How does an antibody hold a surface where oily side chains sit among charges? On this target, a DUF1488 domain-containing protein from Curvibacter, the site mixes methionine, proline, leucine and phenylalanine with glutamate and arginine. A binder must cover the first group without stranding the second away from water.

Target: MTADFSFEDGGYLIEVYASEVQPGQWKVRSVFQRLSDLDDEHDTAAVIRHESDVIFESMPHAMLAGREQAKQLVRSGSVGL

Starting antibody Fv: VH: DVQLQESGPSLVKPSQTLSLTCSVTGDSISSDFWSWIRKFPGNRLEYMGFVYNERSIHYNPSLKSRISITRDTSKNQYYLDLNSVTTEDTATYYCANDPGDYWGQGTLVTVSA VL: DIVLTQSPATLSVTPGNSVSLSCRASQSVSTYLHWYQQKSHESPRLLIKYASTLQSGIPSRFSGSGSGTDFTLSINSVETEDFGMYFCQQLLYDDFTFGGGTKLEIK

Predicted starting complex, target first:
């Protein structure tokens, strides 16, 4: 089972995906793109992907924690592009 | 500033559907998680669920069979529908974002014959 | 189901004194616990996120600590505006359970 959402922070468009990999075990991935690259006329934009090491016990926790983690990655400069 | 305001009936009869609206101003609802929380007489709080979009909705398991949370981005509103209410659903209902930076002022709904 | 037990149910304090409020979970919630204040006729207000992170705009006399099953909200030098209800909420399990609350009142 998969849930997803997107938001903007720190100059990025961020998409977060929460997937149930086993019953009661949720994994989170994030996809980052610069907002400035989305206005680019080229067909390709740089995309950074991050997968959390943490397994969550519920979907709502995974989604909210994934949002917070993605914000921290952007604000710490860990996204890198 | 972001502001939230609940609206809807203050009195609902048993077996009917309780329907509430949260109107959001100062930000787009497409950019956040939007939840419903209720407070029963006696100061007990219950988290009811959230909506982000049609694929990313969560309901408290205790309510899953009778709750629906939806949104309308064109009106910047989101909604609570609670089916088959009983007197035990009498509570003050709040809308809020998650983790709870912004809350509505709450609306008391009484379920009574 | 996870249960959050808040104690004491009522805490009487003279303004200027410091207090600690307890929240205990029936199973570990790691650090996924929030604290809220609710004054009479007002909506809840988020004080502490994730056990120990002070919410923006909340006075620094509020602090949170703990992990796992035992959590504490501390208020240094209670002010008259601090009286009201305090609730903890877990965010690890999918019902996002609230505790029963502690009423902080003037002694």
């Amino acid at each position: 089972m998969t849930a997803d959402f997107s938001f903007e922070d720190g100059g990025y468009l961020i998409e977060v995906y929460a997937s149930e990999v086993q019953p009661g075990q949720w994994k989170v991935r994030s996809v980052f793109q610069r907002l400035s690259d989305l206005d680019d006329e080229h067909d390709t934009a740089a995309v950074i992907r991050h997968e959390s090491d943490v397994i969550f016990e519920s979907m709502p926790h995974a989604m909210l924690a994934g949002r917070e983690q993605a914000k921290q990655l952007v604000r710490s400069g860990s996204v890198g592009l | 500033d972001v502001q939230l305001q609940e609206s809807g009936p203050s009195l609902v009869k048993p077996s009917q559907t309780l329907s509430l609206t949260c109107s959001v101003t100062g930000d787009s609802i497409s950019s956040d998680f939007w939840s419903w929380i209720r407070k029963f007489p006696g100061n007990r709080l219950e988290y009811m669920g959230f909506v982000y979009n049609e694929r990313s909705i969560h309901y408290n398991p205790s309510l899953k069979s009778r709750i629906s949370i939806t949104r309308d981005t064109s009106k910047n509103q989101y909604y609570l529908d609670l089916n088959s209410v009983t007197t035990e659903d009498t509570a003050t209902y709040y809308c809020a974002n998650d983790p709870g930076d912004y809350w509505g002022q709450g609306t008391l709904v009484t379920v009574s014959a | 189901d996870i249960v959050l037990t808040q104690s004491p149910a009522t805490l009487s304090v003279t303004p200027g004194n410091s207090v600690s409020l307890s929240c205990r979970a029936s199973q570990s919630v790691s650090t996924y616990l929030h604290w809220y204040q609710q004054k009479s006729h007002e909506s809840p207000r988020l004080l502490i996120k994730y056990a120990s992170t002070l919410q923006s705009g909340i006075p620094s006399r509020f602090s949170g600590s703990g992990s796992g099953t035992d959590f504490t909200l501390s208020i240094n030098s209670v002010e008259t505006e601090d009286f009201g209800m305090y609730f903890c909420q877990q965010l690890l399990y999918d019902d996002f359970t609230f505790g029963g609350g502690t009423k902080l009142e003037i002694k």

Every structure and outcome here is computed, not measured. Numbering is sequential along each chain. Binder residues carry VH or VL, and all others belong to the target. Each variant is compared with the baseline, the best design so far.

## Variant 1

VH H58 rests on M59 and P60, VH P99 grazes R67, and VL Y50 grazes L64 and E68. Is changing H to R at VH position 58, P to S at VH 99 and Y to F at VL 50 predicted to improve on the baseline?

Result: No, a step backward. The variant cannot be placed reliably, so contacts offer no explanation.

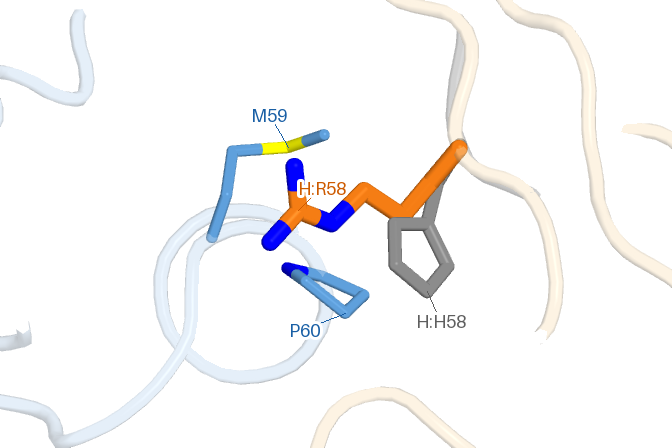
H to R at VH 58, overlaid on the earlier pose, with the old side chain gray, the new orange, and target M59 and P60 blue. Only one of the repeated predictions is pictured each time, with dashes for its possible hydrogen bonds; the text goes by what most predictions agree on, which may be fewer bonds.

## Variant 2

VH F33 lies against F5, M63, L64 and R67. VL L91 brushes H61 and L64, and VL F96 covers both, plus P60. Would F to S at VH position 33, L to D at VL 91 and F to L at VL 96 strengthen the grip?

Result: No, the predicted grip weakens. No dependable pose emerges, but removing two rings may leave nonpolar surface uncovered.

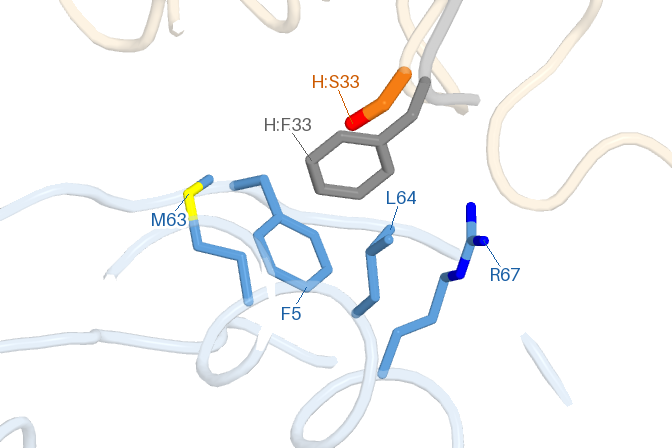
F to S at VH 33, overlaid beside target F5, M63, L64 and R67.

## Variant 3

Alongside those same ring contacts, VL Y93 hydrogen-bonds to E57. What is your verdict on F to K at VH position 33, Y to G at VL 93 and F to L at VL 96: help, hindrance or neither?

Result: A predicted hindrance, with uncertain geometry. The lost phenylalanines are again plausible causes.

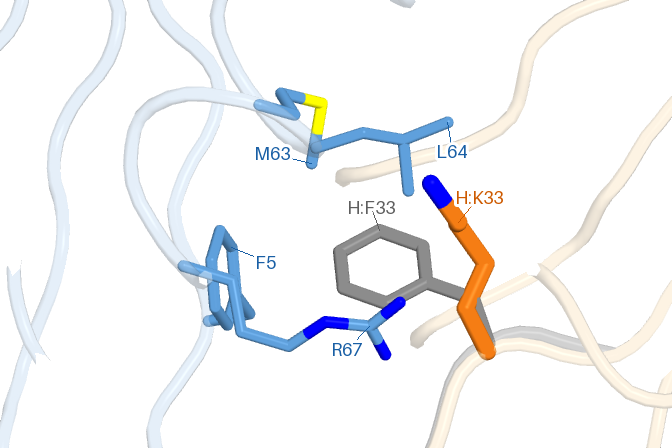
F to K at VH 33, overlaid beside target F5, M63, L64 and R67.

## Variant 4

VL L92 touches H61 and makes a backbone hydrogen bond to S58. Does changing L to I at VL position 92, Y to N at VL 93 and F to I at VL 96 cost affinity?

Result: Yes, predicted affinity falls. The new contacts are unresolved, though VL F96 has again lost its ring.

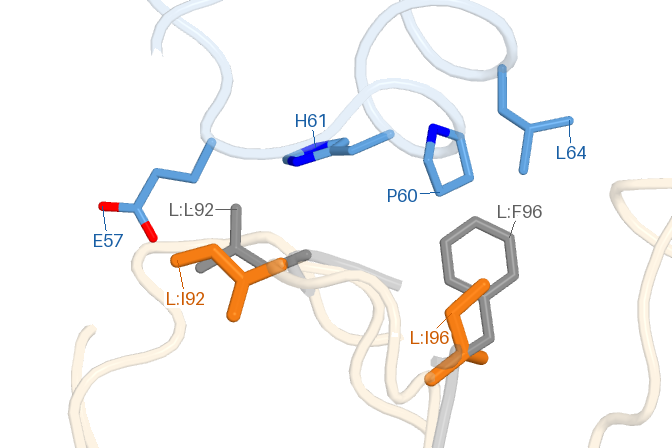
L to I at VL 92 and F to I at VL 96, with target E57, P60, H61 and L64.

## Variant 5

VH I57 skims M59, and VL D94 sits against P60. If built, would a variant with I to L at VH position 57 and D to Y at VL 94 beat the baseline?

Result: Probably not; it is predicted to fall short. Tyrosine might crowd P60, but no reliable pose confirms this.

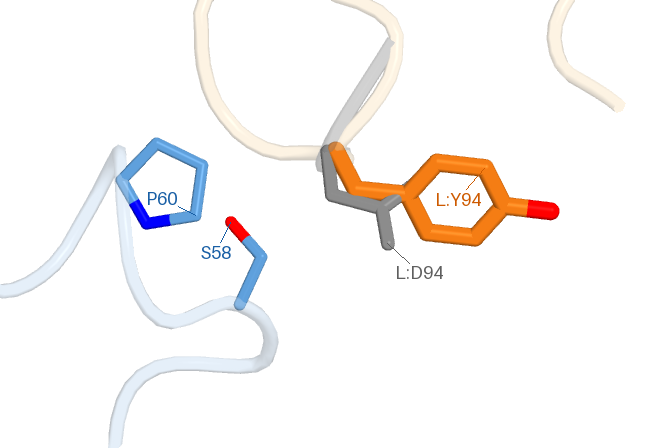
D to Y at VL 94, overlaid beside target S58 and P60.

## Variant 6

VH Y52 meets F5 and hydrogen-bonds to the S6 backbone, while VL Y32 leans on H61. Would Y to T at VH position 52 and Y to L at VL 32 make binding weaker or stronger?

Result: Weaker, by prediction. Placement is uncertain, so lost aromatic packing is only a possible reason.

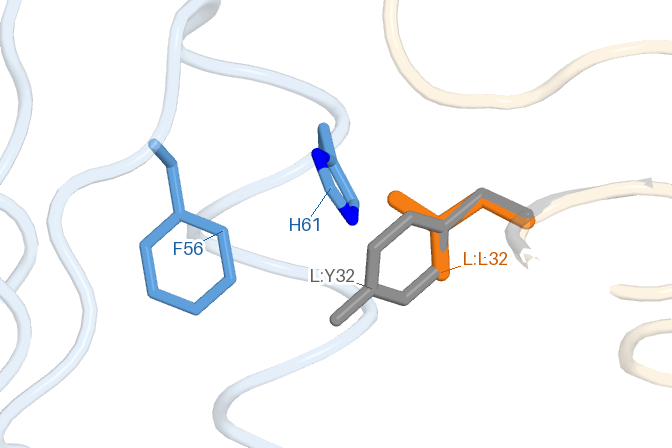
Y to L at VL 32, overlaid beside target F56 and H61.

## Variant 7

VH N53 just reaches D4, and VL D94 contacts P60. Is N to F at VH position 53 with D to S at VL 94 a predicted improvement?

Result: No, a step backward. Without a trustworthy pose, the cause stays open.

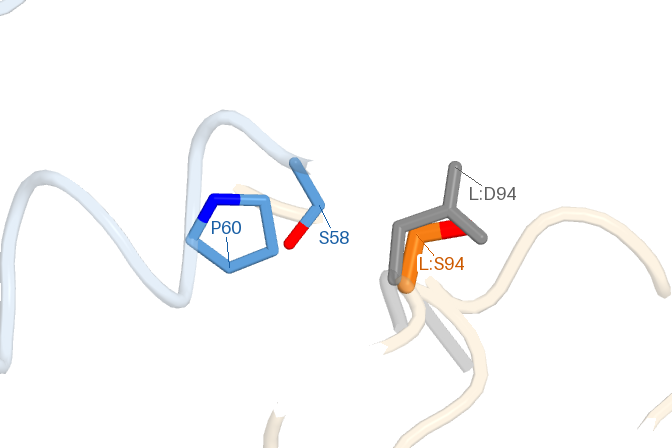
D to S at VL 94, overlaid beside target S58 and P60.

## Variant 8

VH D32 forms a salt bridge with R67, VH F50 covers P60 and M63, and VH S56 hydrogen-bonds to the D4 backbone. Would D to T at VH position 32, F to S at VH 50 and S to A at VH 56 tighten the grip?

Result: No, the modelled grip loosens. The pose is unresolved; losing the charge pair or ring could contribute.

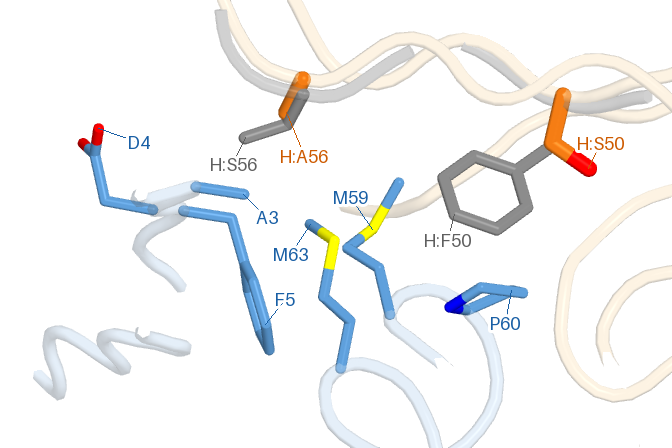
S to A at VH 56 and F to S at VH 50, overlaid beside target D4, P60 and M63.

## Variant 9

VH S31 has no steady partner, and VL Y93 bonds to E57. Is S to N at VH position 31 with Y to S at VL 93 a help, a hindrance or neither?

Result: A predicted help, and both changes enter the baseline. VH N31 brushes S6 and F7, and VL S93 brushes S58. Such faint contacts hardly explain the gain, but the tyrosine's hydrogen bond appears dispensable.

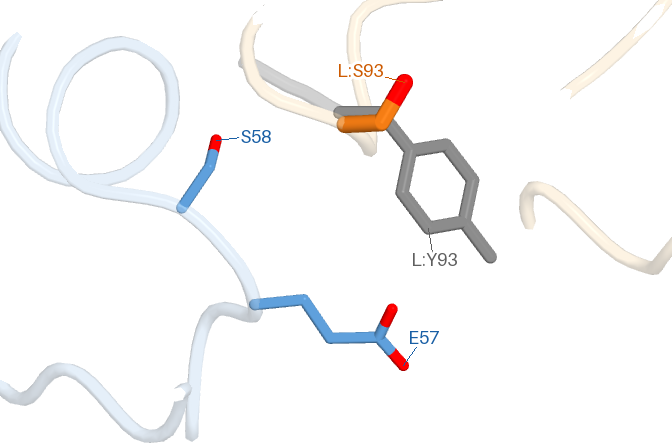
Y to S at VL 93, with target E57 and S58.

## Variant 10

VL L92 now lies against E57, still making its backbone bond to S58. Does L to R at VL position 92 lose affinity?

Result: No, it gains predicted affinity and is carried forward. Arginine keeps both contacts and adds a salt bridge to E57, the likely benefit. Elsewhere, VH N31 engages F7, E8 and R67, while VH D98 loses its backbone bond to R67.

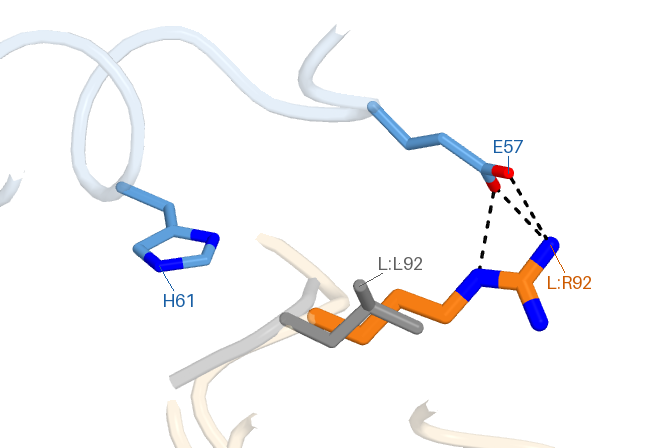
L to R at VL 92, with target E57 and H61.

## Variant 11

VH Y52 contacts F5 and S6, while VH S56 bonds to D4 and touches M63. Would Y to R at VH position 52 and S to P at VH 56 bind more weakly or more strongly?

Result: Far more weakly, by prediction, with no clear pose. Charge beside F5 may be unwelcome, or proline may distort the loop.

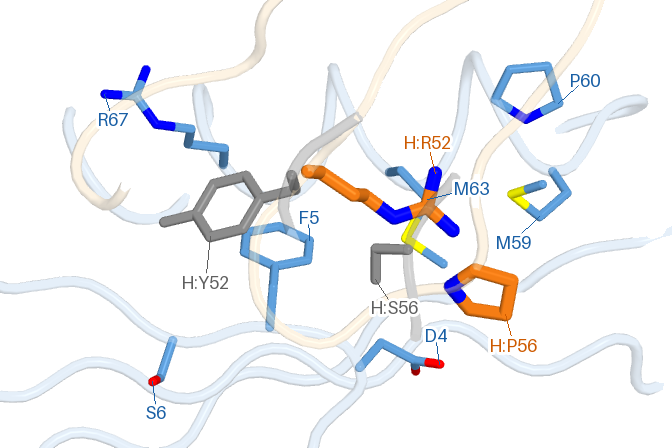
Y to R at VH 52 and S to P at VH 56, overlaid beside target D4, F5, S6 and M63.

## Variant 12

VH Y52 holds F5 and S6, and VL R92 pairs with E57. Is Y to H at VH position 52 with R to K at VL 92 predicted to improve matters?

Result: No, a large step backward. Histidine retains only F5; lysine keeps the salt bridge but loses the S58 bond. VH N31 also lets go, though contacts form elsewhere with D4 and M59. Perhaps similar chemistry cannot replace the original shapes, but neither change is isolated.

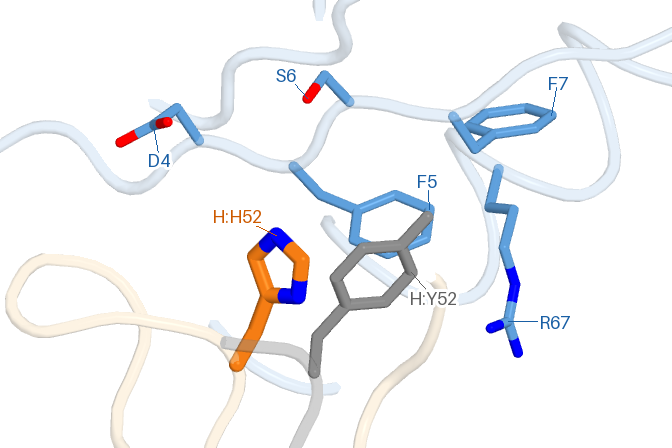
Y to H at VH 52, with target D4, F5, S6 and F7.

## Variant 13

VH S56 contacts D4 and M63, VH H58 meets M59 and P60, and VH D98 touches L64. Would S to I at VH position 56, H to L at VH 58 and D to F at VH 98 strengthen the grip?

Result: Yes, predicted binding strengthens, and all three join the baseline. In a shifted pose, VH I56 covers M59, P60 and M63, VH L58 meets H61, and VH F98 lies against L64 and E68. VL Y32 gains V54 and F56, and VL Y50 gains E68, while VH N31 disengages. Together, the oilier side chains probably suit the helix better.

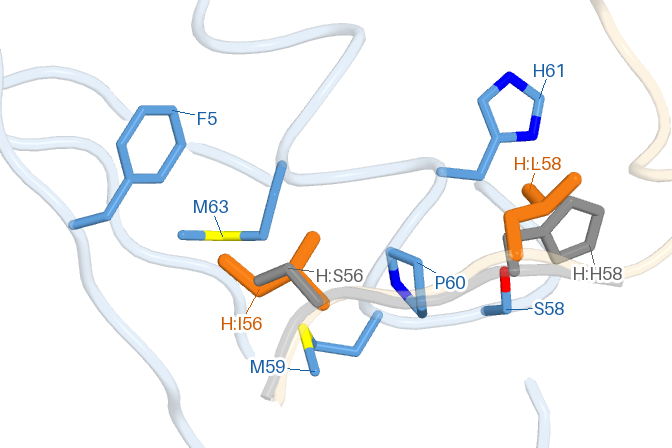
S to I at VH 56 and H to L at VH 58 near target M59, P60, H61 and M63, with the old binder overlaid on the new pose.

## Variant 14

VH Y52 now rests on F5, and VH L58 on H61. How would you judge Y to P at VH position 52 with L to Q at VH 58: help, hindrance or neither?

Result: A large predicted hindrance. Proline touches F5 and glutamine P60, but the pose moves. Despite some new contacts, VH I56 loses P60 and M63, and VH F50 loses L64, suggesting poorer coverage of the helix.

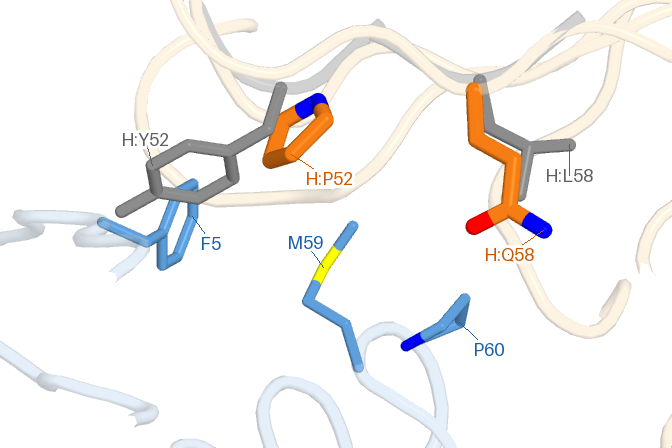
L to Q at VH 58 and Y to P at VH 52 near target F5, M59 and P60, with the old binder overlaid on the new pose.

## Variant 15

VH F33 spans F5, L64 and R67. If built, would F to L at VH position 33 beat the baseline?

Result: Probably not; its computed binding falls short. Leucine keeps only R67, apparently lacking the ring's reach.

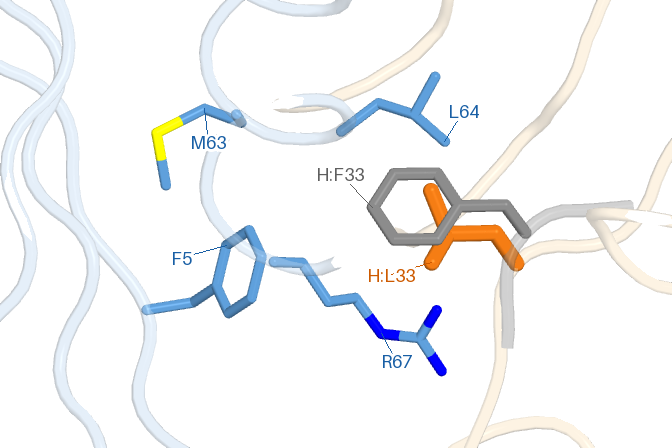
F to L at VH 33, with target F5, M63, L64 and R67.

## What the target wants

The best design is variant 13, which includes the changes from variants 9 and 10 and is predicted to bind far better than the start.

Its sequence: VH: DVQLQESGPSLVKPSQTLSLTCSVTGDSISNDFWSWIRKFPGNRLEYMGFVYNERIILYNPSLKSRISITRDTSKNQYYLDLNSVTTEDTATYYCANFPGDYWGQGTLVTVSA VL: DIVLTQSPATLSVTPGNSVSLSCRASQSVSTYLHWYQQKSHESPRLLIKYASTLQSGIPSRFSGSGSGTDFTLSINSVETEDFGMYFCQQLRSDDFTFGGGTKLEIK

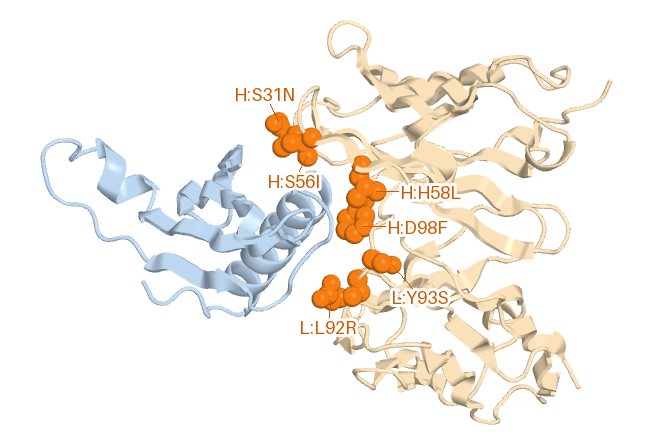
The final complex, with the target pale blue, the binder pale orange and changed side chains as orange spheres.

The predictions favor nonpolar cover over the target helix from M59 to L64, supplied by VH F33, VH F50, VH I56, VH L58, VH F98 and VL F96. Of these, only VH F33 is tested alone. They also favor tyrosine at VH 52, against F5.

For polar partners, they favor VH D32 opposite R67 and arginine at VL 92. That arginine first pairs with E57, but in the final pose it lies on V54 and bonds to the I55 backbone, so its value may extend beyond charge. VL D94 hydrogen-bonds to S58 and H61, despite sitting near the like charge of E57.

The predictions argue against shrinking VH F33 and, less conclusively because other changes always come along, against replacing VH Y52, VL D94 or VL F96.